Reading the interface between a minibinder and a flavin reductase

The site on this flavin reductase from Micrococcales poses a mixed chemical problem. Nonpolar side chains that could be shielded from water lie among loops whose backbone needs hydrogen-bond partners, with positively charged arginines and lysines nearby. A binder, here a helical protein of 78 residues, has to accommodate all of these at once.

Target sequence: MTDASPENRETISEIFKEIFGHHPAGVAIITATDEEGPVGLTASSVSSISADPAILGFSLAARRGSAAHIADADTYLVHLLDAENVELAKTFATHGAPRFGDVMNWETLPTGEPLLTDVSRVLRCRTLTQAQAGPALVFTAEVIEAARNDDPGTPLVYHRRAFHSLGEHSYII

Starting binder sequence: SAEEDFAELHDAWTHYFGMFDYVETFKKLAESEDPEDRRLLEEALRIARAIDASSDPAEKQRLLDELEAVIDRYVARQ

In silico complex, binder last:
Amino acid sequence: MTDASPENRETISEIFKEIFGHHPAGVAIITATDEEGPVGLTASSVSSISADPAILGFSLAARRGSAAHIADADTYLVHLLDAENVELAKTFATHGAPRFGDVMNWETLPTGEPLLTDVSRVLRCRTLTQAQAGPALVFTAEVIEAARNDDPGTPLVYHRRAFHSLGEHSYII
Amino acid sequence: SAEEDFAELHDAWTHYFGMFDYVETFKKLAESEDPEDRRLLEEALRIARAIDASSDPAEKQRLLDELEAVIDRYVARQ
Repeated sequence: MTDASPENRETISEIFKEIFGHHPAGVAIITATDEEGPVGLTASSVSSISADPAILGFSLAARRGSAAHIADADTYLVHLLDAENVELAKTFATHGAPRFGDVMNWETLPTGEPLLTDVSRVLRCRTLTQAQAGPALVFTAEVIEAARNDDPGTPLVYHRRAFHSLGEHSYII
Repeated sequence: SAEEDFAELHDAWTHYFGMFDYVETFKKLAESEDPEDRRLLEEALRIARAIDASSDPAEKQRLLDELEAVIDRYVARQ
């Protein structure tokens, strides 16, 4: 595997980033609260694991900003986004952007978690397991409450470093 | 180009963690024409390359902390 010039070979890490850059992902916002108030981050790693028991998975960079607070939270909300939520997704992907307060529609649940009220699909979660995977923590979480409205909107997708919406034109027979 | 710089910062952060904490911030930094932001961009790119070159998880973590510090300085200037 080693050759005379390392810069003449792509590493597995470089190939990995290219491959996953072309792999489409759904978009979520994970919110929690801590002693200083509501926090949240945008993520593309949320996966369905099991329907019964209801379990989802995601990964975080442990000990970093909102991710650290979510990793330490007893419970948190996973918001599965549709295309009308793209500005929320961007806000929670912009460090220092104004969040919560009166700049978005949200409320604190009786259990403490910050709910983004413009999002149609929300899962209230408690961590079941976490494991170190390189620099990341991988979580599985029990879904303890779930909410949806009747109109899911069109799916929001992240692909090649950009947000996309699926629609009627994207169906394949 | 700004697109290439954004891609480099984005991939150094997001593909290692599966998180979007700074994705839009990286995009804004890469697109900025302000001379001080350009200096911060150059520093951020050097750090991103060091992350890619390292095989030590503790060193990668320290470098990610340094990248966050550059981003914090950019945000403080806004």

Every structure and every verdict on binding here comes from computation, not measurement. Each trial alters the template, meaning the best design so far, and is compared with it.

Q: In the starting binder, H10 hydrogen-bonds to target Y158 and rests on R161, F17 lies against target A61 and P135, and loop residue F20 meets target T42, S44, A93, Y158 and F163. What does H10V/F17Y/F20L do?

A: Predicted affinity rises, and this becomes the template. V10 loses the hydrogen bond, and Y17 keeps the old partners. L20 sits against target T42, A43, S44 and Y158 and forms a backbone hydrogen bond with T42. The smaller leucine may let the loop settle closer, though this trial cannot separate the substitutions.

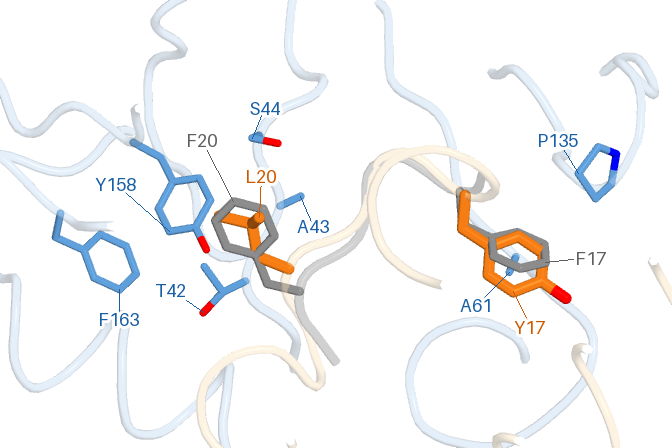
F20L and F17Y near target T42, S44, A61, P135 and Y158, with old side chains gray, new ones orange and target residues blue. Dashes in these pictures mark polar contacts in a single prediction; the text follows the consensus of the predictions, so the two can differ.

Q: Binder M19, in the same loop, touches target L60 and A61, while A69 in the fourth helix just reaches target R64. How does M19H/A69D compare?

A: Predicted affinity holds about level, so the template stays. H19 keeps both contacts, and D69 forms a salt bridge with target R64. That pairing may only repay the cost of taking water away from the charges.

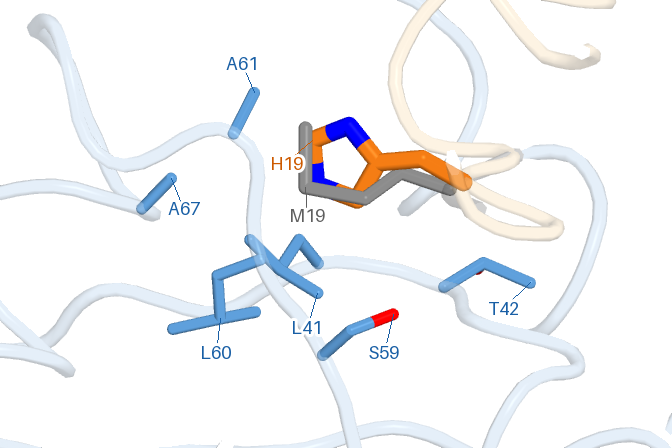
M19H among target L41, L60, A61 and A67.

Q: Binder D21 bonds backbone to backbone with target T42. E24, in the second helix, does so with target A93 and also lies along K90 and T94. What follows from D21L/E24K?

A: Predicted affinity falls sharply, and no reliable bound arrangement emerges. Removing two negative charges and placing a lysine near target K90 plausibly disfavors binding, but neither substitution is tested alone.

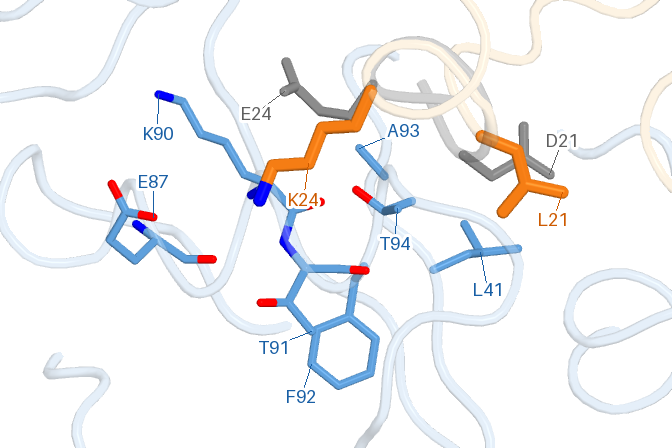
E24K and D21L laid onto the template's pose, near target L41, K90, A93 and T94.

Q: Binder V10 touches target R161, Y17 touches target A61 and P135, and G18 grazes target S44, S45 and S59. What about V10L/Y17V/G18T?

A: The result is a fall in predicted affinity. L10 still meets target R161, and T18 bonds to the backbone of target S44. V17 leaves its old partners for target F20 and S44. Losing the ring at 17 may outweigh the new contacts, although the other substitutions could contribute.

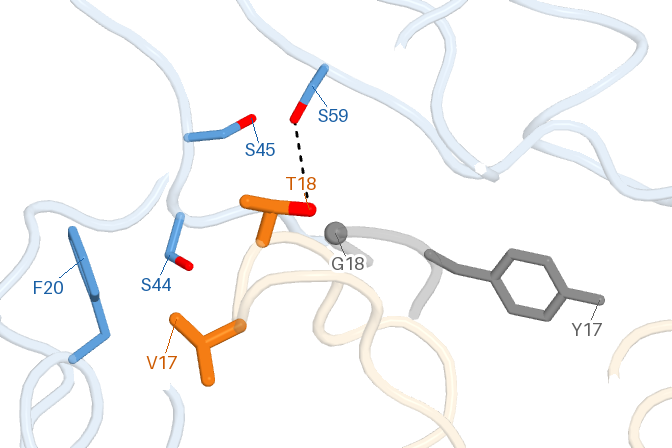
Y17V and G18T near target F20, S44, S45 and S59, with the old binder laid onto the new pose.

Q: Binder F6 leans on target R161, E24 lies along target K90, A93 and T94, and K28 brushes that same T94. How does F6Q/E24W/K28T fare?

A: Predicted affinity falls. The binder's placement is too uncertain for contacts to explain why.

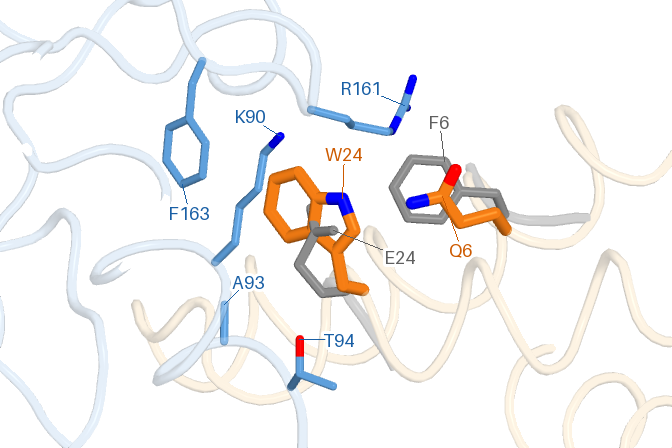
E24W and F6Q with target K90, A93, T94, R161 and F163.

Q: Binder L20 nestles against target T42, A43, S44 and Y158, with its backbone bonded to T42. What happens with L20P alone?

A: Predicted affinity falls steeply, leaving no trustworthy model of the complex. Proline lacks an amide hydrogen and restricts the backbone, so it probably disrupts the loop's shape or its pairing with the target.

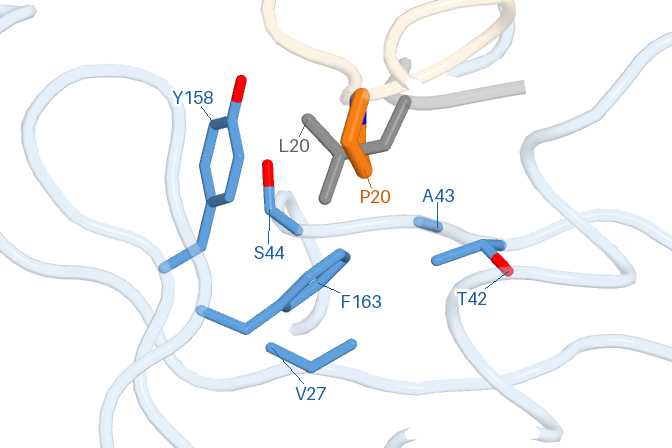
L20P beside target T42, A43, S44, Y158 and F163.

Q: Binder V10 contacts target R161, and Y17 contacts target A61 and P135. What if V10H/Y17F restores the starting residues?

A: Predicted affinity rises, and both substitutions enter the template. H10 regains its hydrogen bond to target Y158. F17 fits among target L60, A61, P135 and A136, a nonpolar patch that may prefer a ring without a hydroxyl, and its backbone bonds to S59. The template now differs from the start only by F20L, which shows that leucine is favored in its own right.

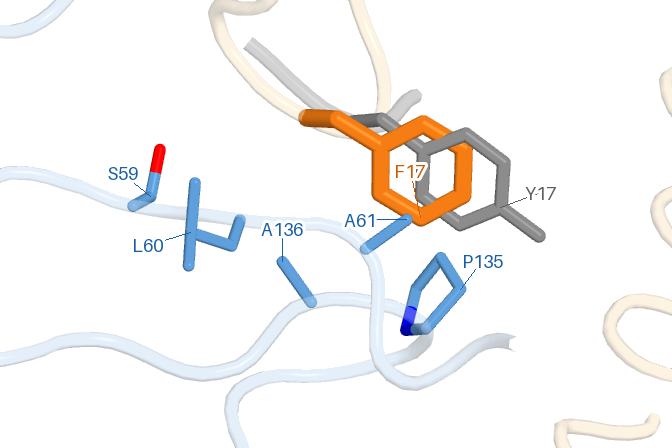
Y17F against target S59, L60, A61, P135 and A136.

Q: Binder V23 shares a backbone hydrogen bond with target A93, while K28 and D65 only skim target T94 and R63, respectively. Does V23I/K28R/D65A matter?

A: Predicted affinity is essentially unchanged, and the template is retained. I23 adds packing against target A93, Y158 and F163, but binder L20 loses touch with F163, so one contact may simply replace another. R28 and A65 stay peripheral.

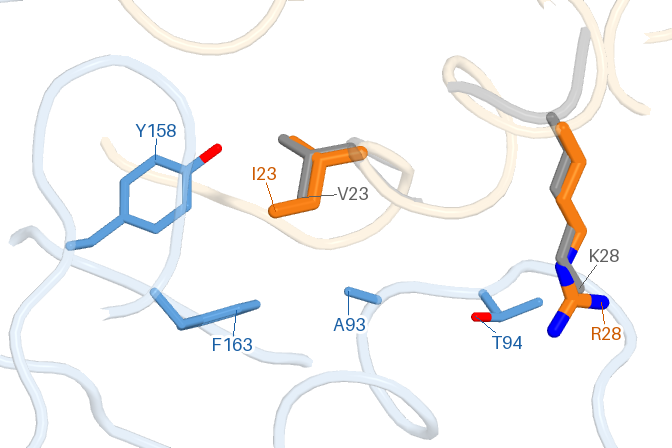
V23I and K28R near target A93, T94, Y158 and F163.

Q: Binder E24 runs along target K90, A93 and T94. What does E24W do by itself?

A: Predicted affinity falls. W24 keeps those contacts and adds target F163, so lost packing is not the explanation. Glutamate's charge may suit the neighborhood of target K90 better than a bulky neutral ring does.

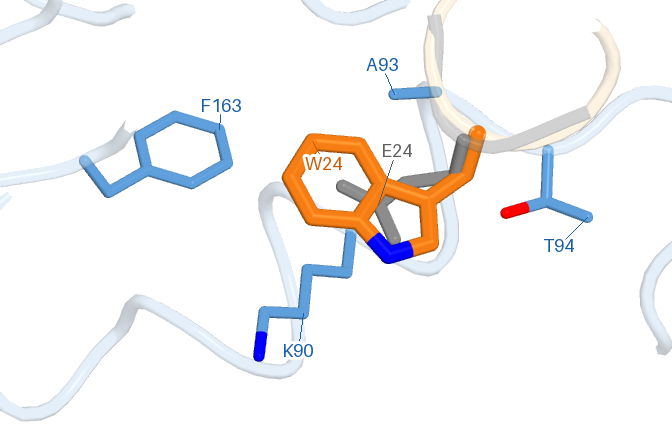
E24W alongside target K90, A93, T94 and F163.

Q: Binder L20 now touches target T42, A43, S44, Y158 and F163. What is the effect of L20Q, which is similar in size but polar?

A: There is a large fall in predicted affinity. Q20 hardly reaches the target and loses the backbone bond to T42, while binder F17 and G18 lose their bonds to target S59 and S44. An amide is costly to bury, and its withdrawal seems to unseat the neighboring residues.

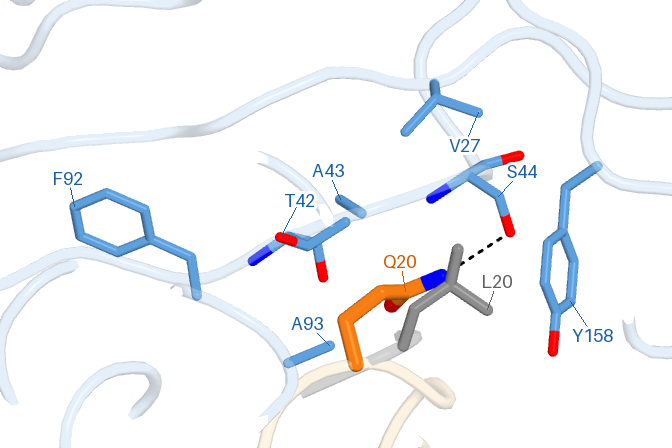
L20Q with target T42, A43, S44, F92, A93 and Y158.

Q: Binder D11 forms a salt bridge with target R161 and touches K17. F17 occupies the patch around target A61 and P135, and L20 lies between target T42 and Y158. What comes of D11W/F17V/L20Y?

A: Predicted affinity falls far below the template's, and the binder cannot be placed with confidence. The lost charge, the smaller side chain at 17 and the larger one at 20 could each be responsible.

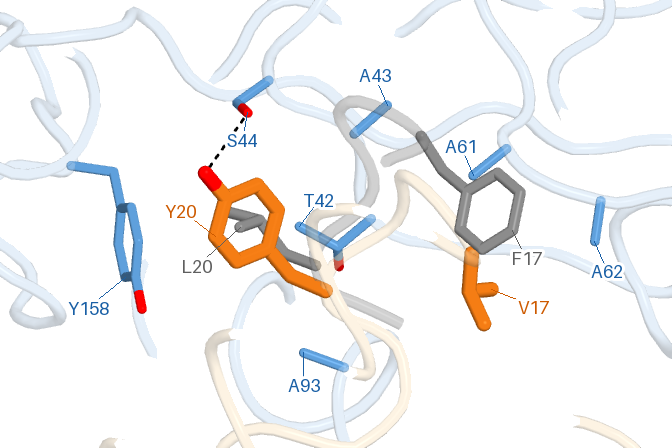
L20Y and F17V near target T42, S44, A61, A93 and Y158.

Q: Binder H10 both hydrogen-bonds to and rests against target Y158, also touching R161, and D21 pairs with the backbone of target T42. Where does H10E/D21V lead?

A: It leads to a fall in predicted affinity. E10 keeps the hydrogen bond but not the packing against target Y158, and V21 trades its backbone bond for contact with target L41. Either loss might account for the result.

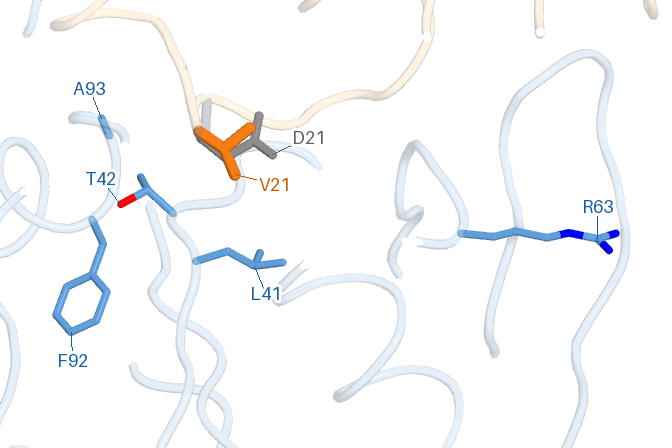
D21V beside target L41, T42, F92 and A93.

Q: Binder A7 sits against target R161, one helical turn from H10 and its contacts with target Y158 and R161. How does A7E/H10A turn out?

A: Predicted affinity falls a long way. E7 touches target R161 without forming a salt bridge, and A10 loses Y158 and scarcely reaches R161. Alanine probably leaves a gap that even valine partly fills, though A7E may share the blame.

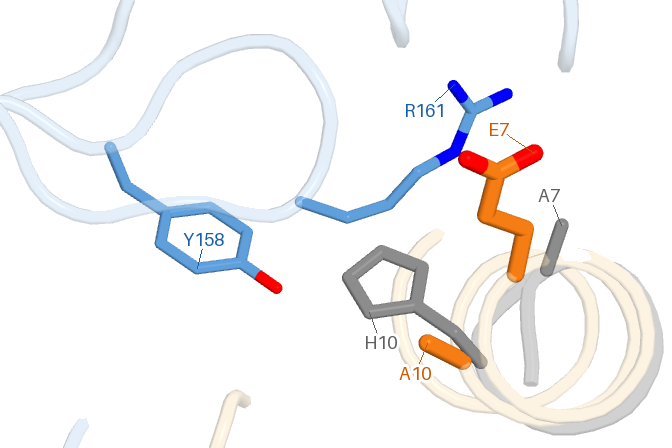
H10A and A7E facing target Y158 and R161.

Q: On the binder's fourth helix, Q61 lightly touches target R63 and P135, and D72 hydrogen-bonds to target H95. What does Q61F/D72H bring?

A: Predicted affinity falls, even though F61 meets target A62 and H72 both bonds to and lies against target H95. The contacts offer no clear cause, but the lost negative charge is a candidate.

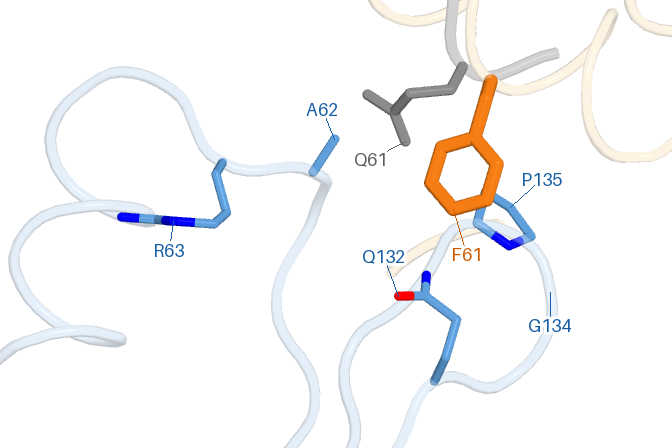
Q61F near target A62, R63 and P135.

Q: Binder L64, on the same helix, rests against target P135. What is the effect of L64F?

A: Predicted affinity rises, and F64 joins the template. Its partner is still target P135. Aromatic faces often pack well against proline rings, so the gain probably reflects a better fit at an existing contact.

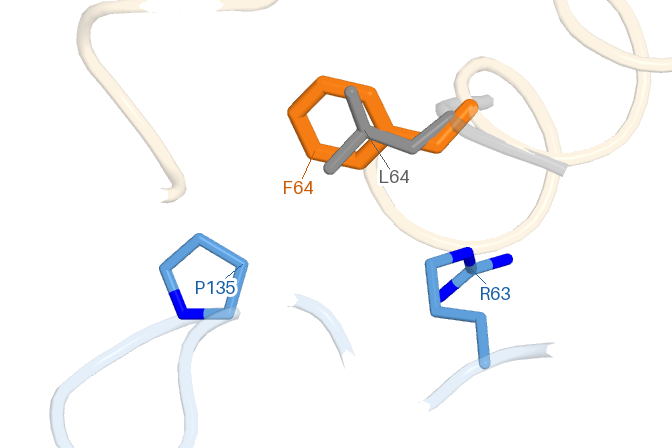
L64F next to target R63 and P135.

Q: In this template, binder D72 has a salt bridge to target R64 and a hydrogen bond to H95. What happens with D72Q?

A: Predicted affinity falls. Q72 loses both interactions and only grazes target H95. Since histidine also appears in a lower-ranked variant despite keeping the hydrogen bond, the charge is likely what counts here.

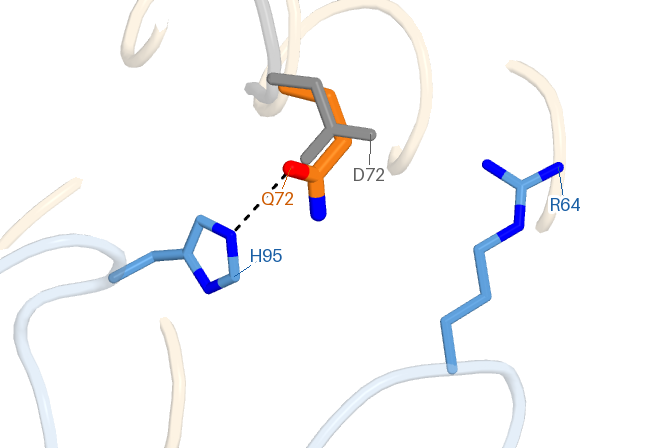
D72Q with target R64 and H95.

Q: Binder F6 lies on target R161, D21 now sits loosely near target L41, T42 and F92 through H95, and D52 in the third helix forms a salt bridge with target K17. How does F6K/D21Y/D52P compare?

A: Predicted affinity falls heavily. K6 nearly loses target R161, Y21 touches target L41, and P52 has no stable partner. Charge repulsion, a lost salt bridge and proline's strain on a helix are all plausible causes that this trial cannot separate.

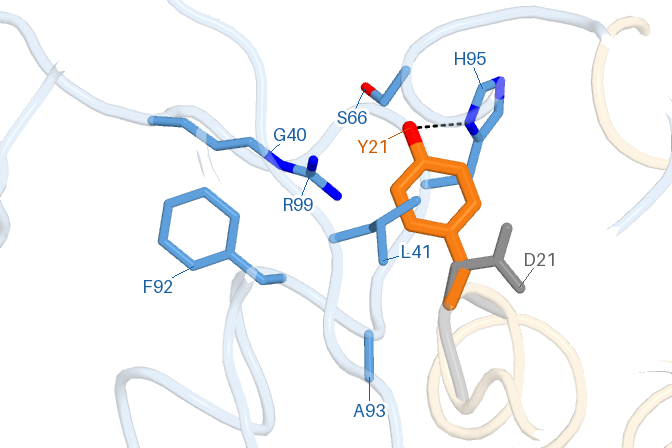
D21Y among target L41, F92, A93 and H95.

The best design in the series is the start with F20L/L64F. Its predicted affinity is far above the start's, and its interface is modelled with confidence.

Final binder sequence: SAEEDFAELHDAWTHYFGMLDYVETFKKLAESEDPEDRRLLEEALRIARAIDASSDPAEKQRLFDELEAVIDRYVARQ

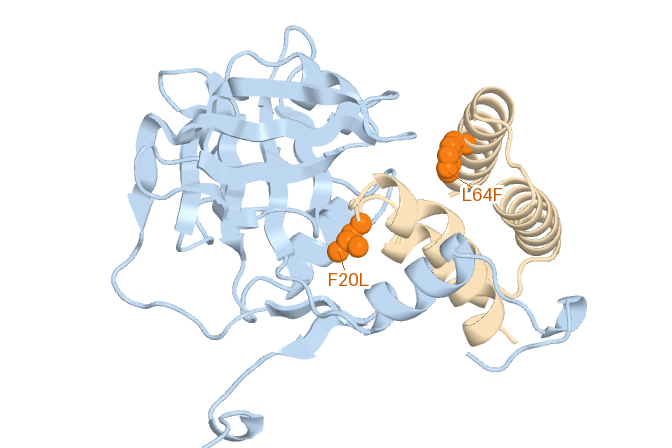
The whole final complex, with the target pale blue, the binder pale orange and the side chains changed by F20L/L64F as orange spheres.

The predictions favor a binder whose residues 17 to 24 make backbone hydrogen bonds to target S59, S44, T42 and A93, supported by well-fitted nonpolar side chains. The clearest preference is for leucine at binder position 20, against target T42, Y158 and F163. Phenylalanine is favored at 64 and, on evidence from combined substitutions, at 17, both beside target P135.

Around that center, the predictions favor histidine at binder position 10 against target Y158, glutamate at 24 near target K90, and aspartate at 72 by target R64 and H95. Binder F6, D11, D21 and D52 seem worth keeping, though none is changed alone. The things to avoid are proline or a polar side chain at 20, probably small side chains at 10 and 17, and trading the binder's interface acids for bulk, since extra contacts alone do not ensure higher predicted affinity.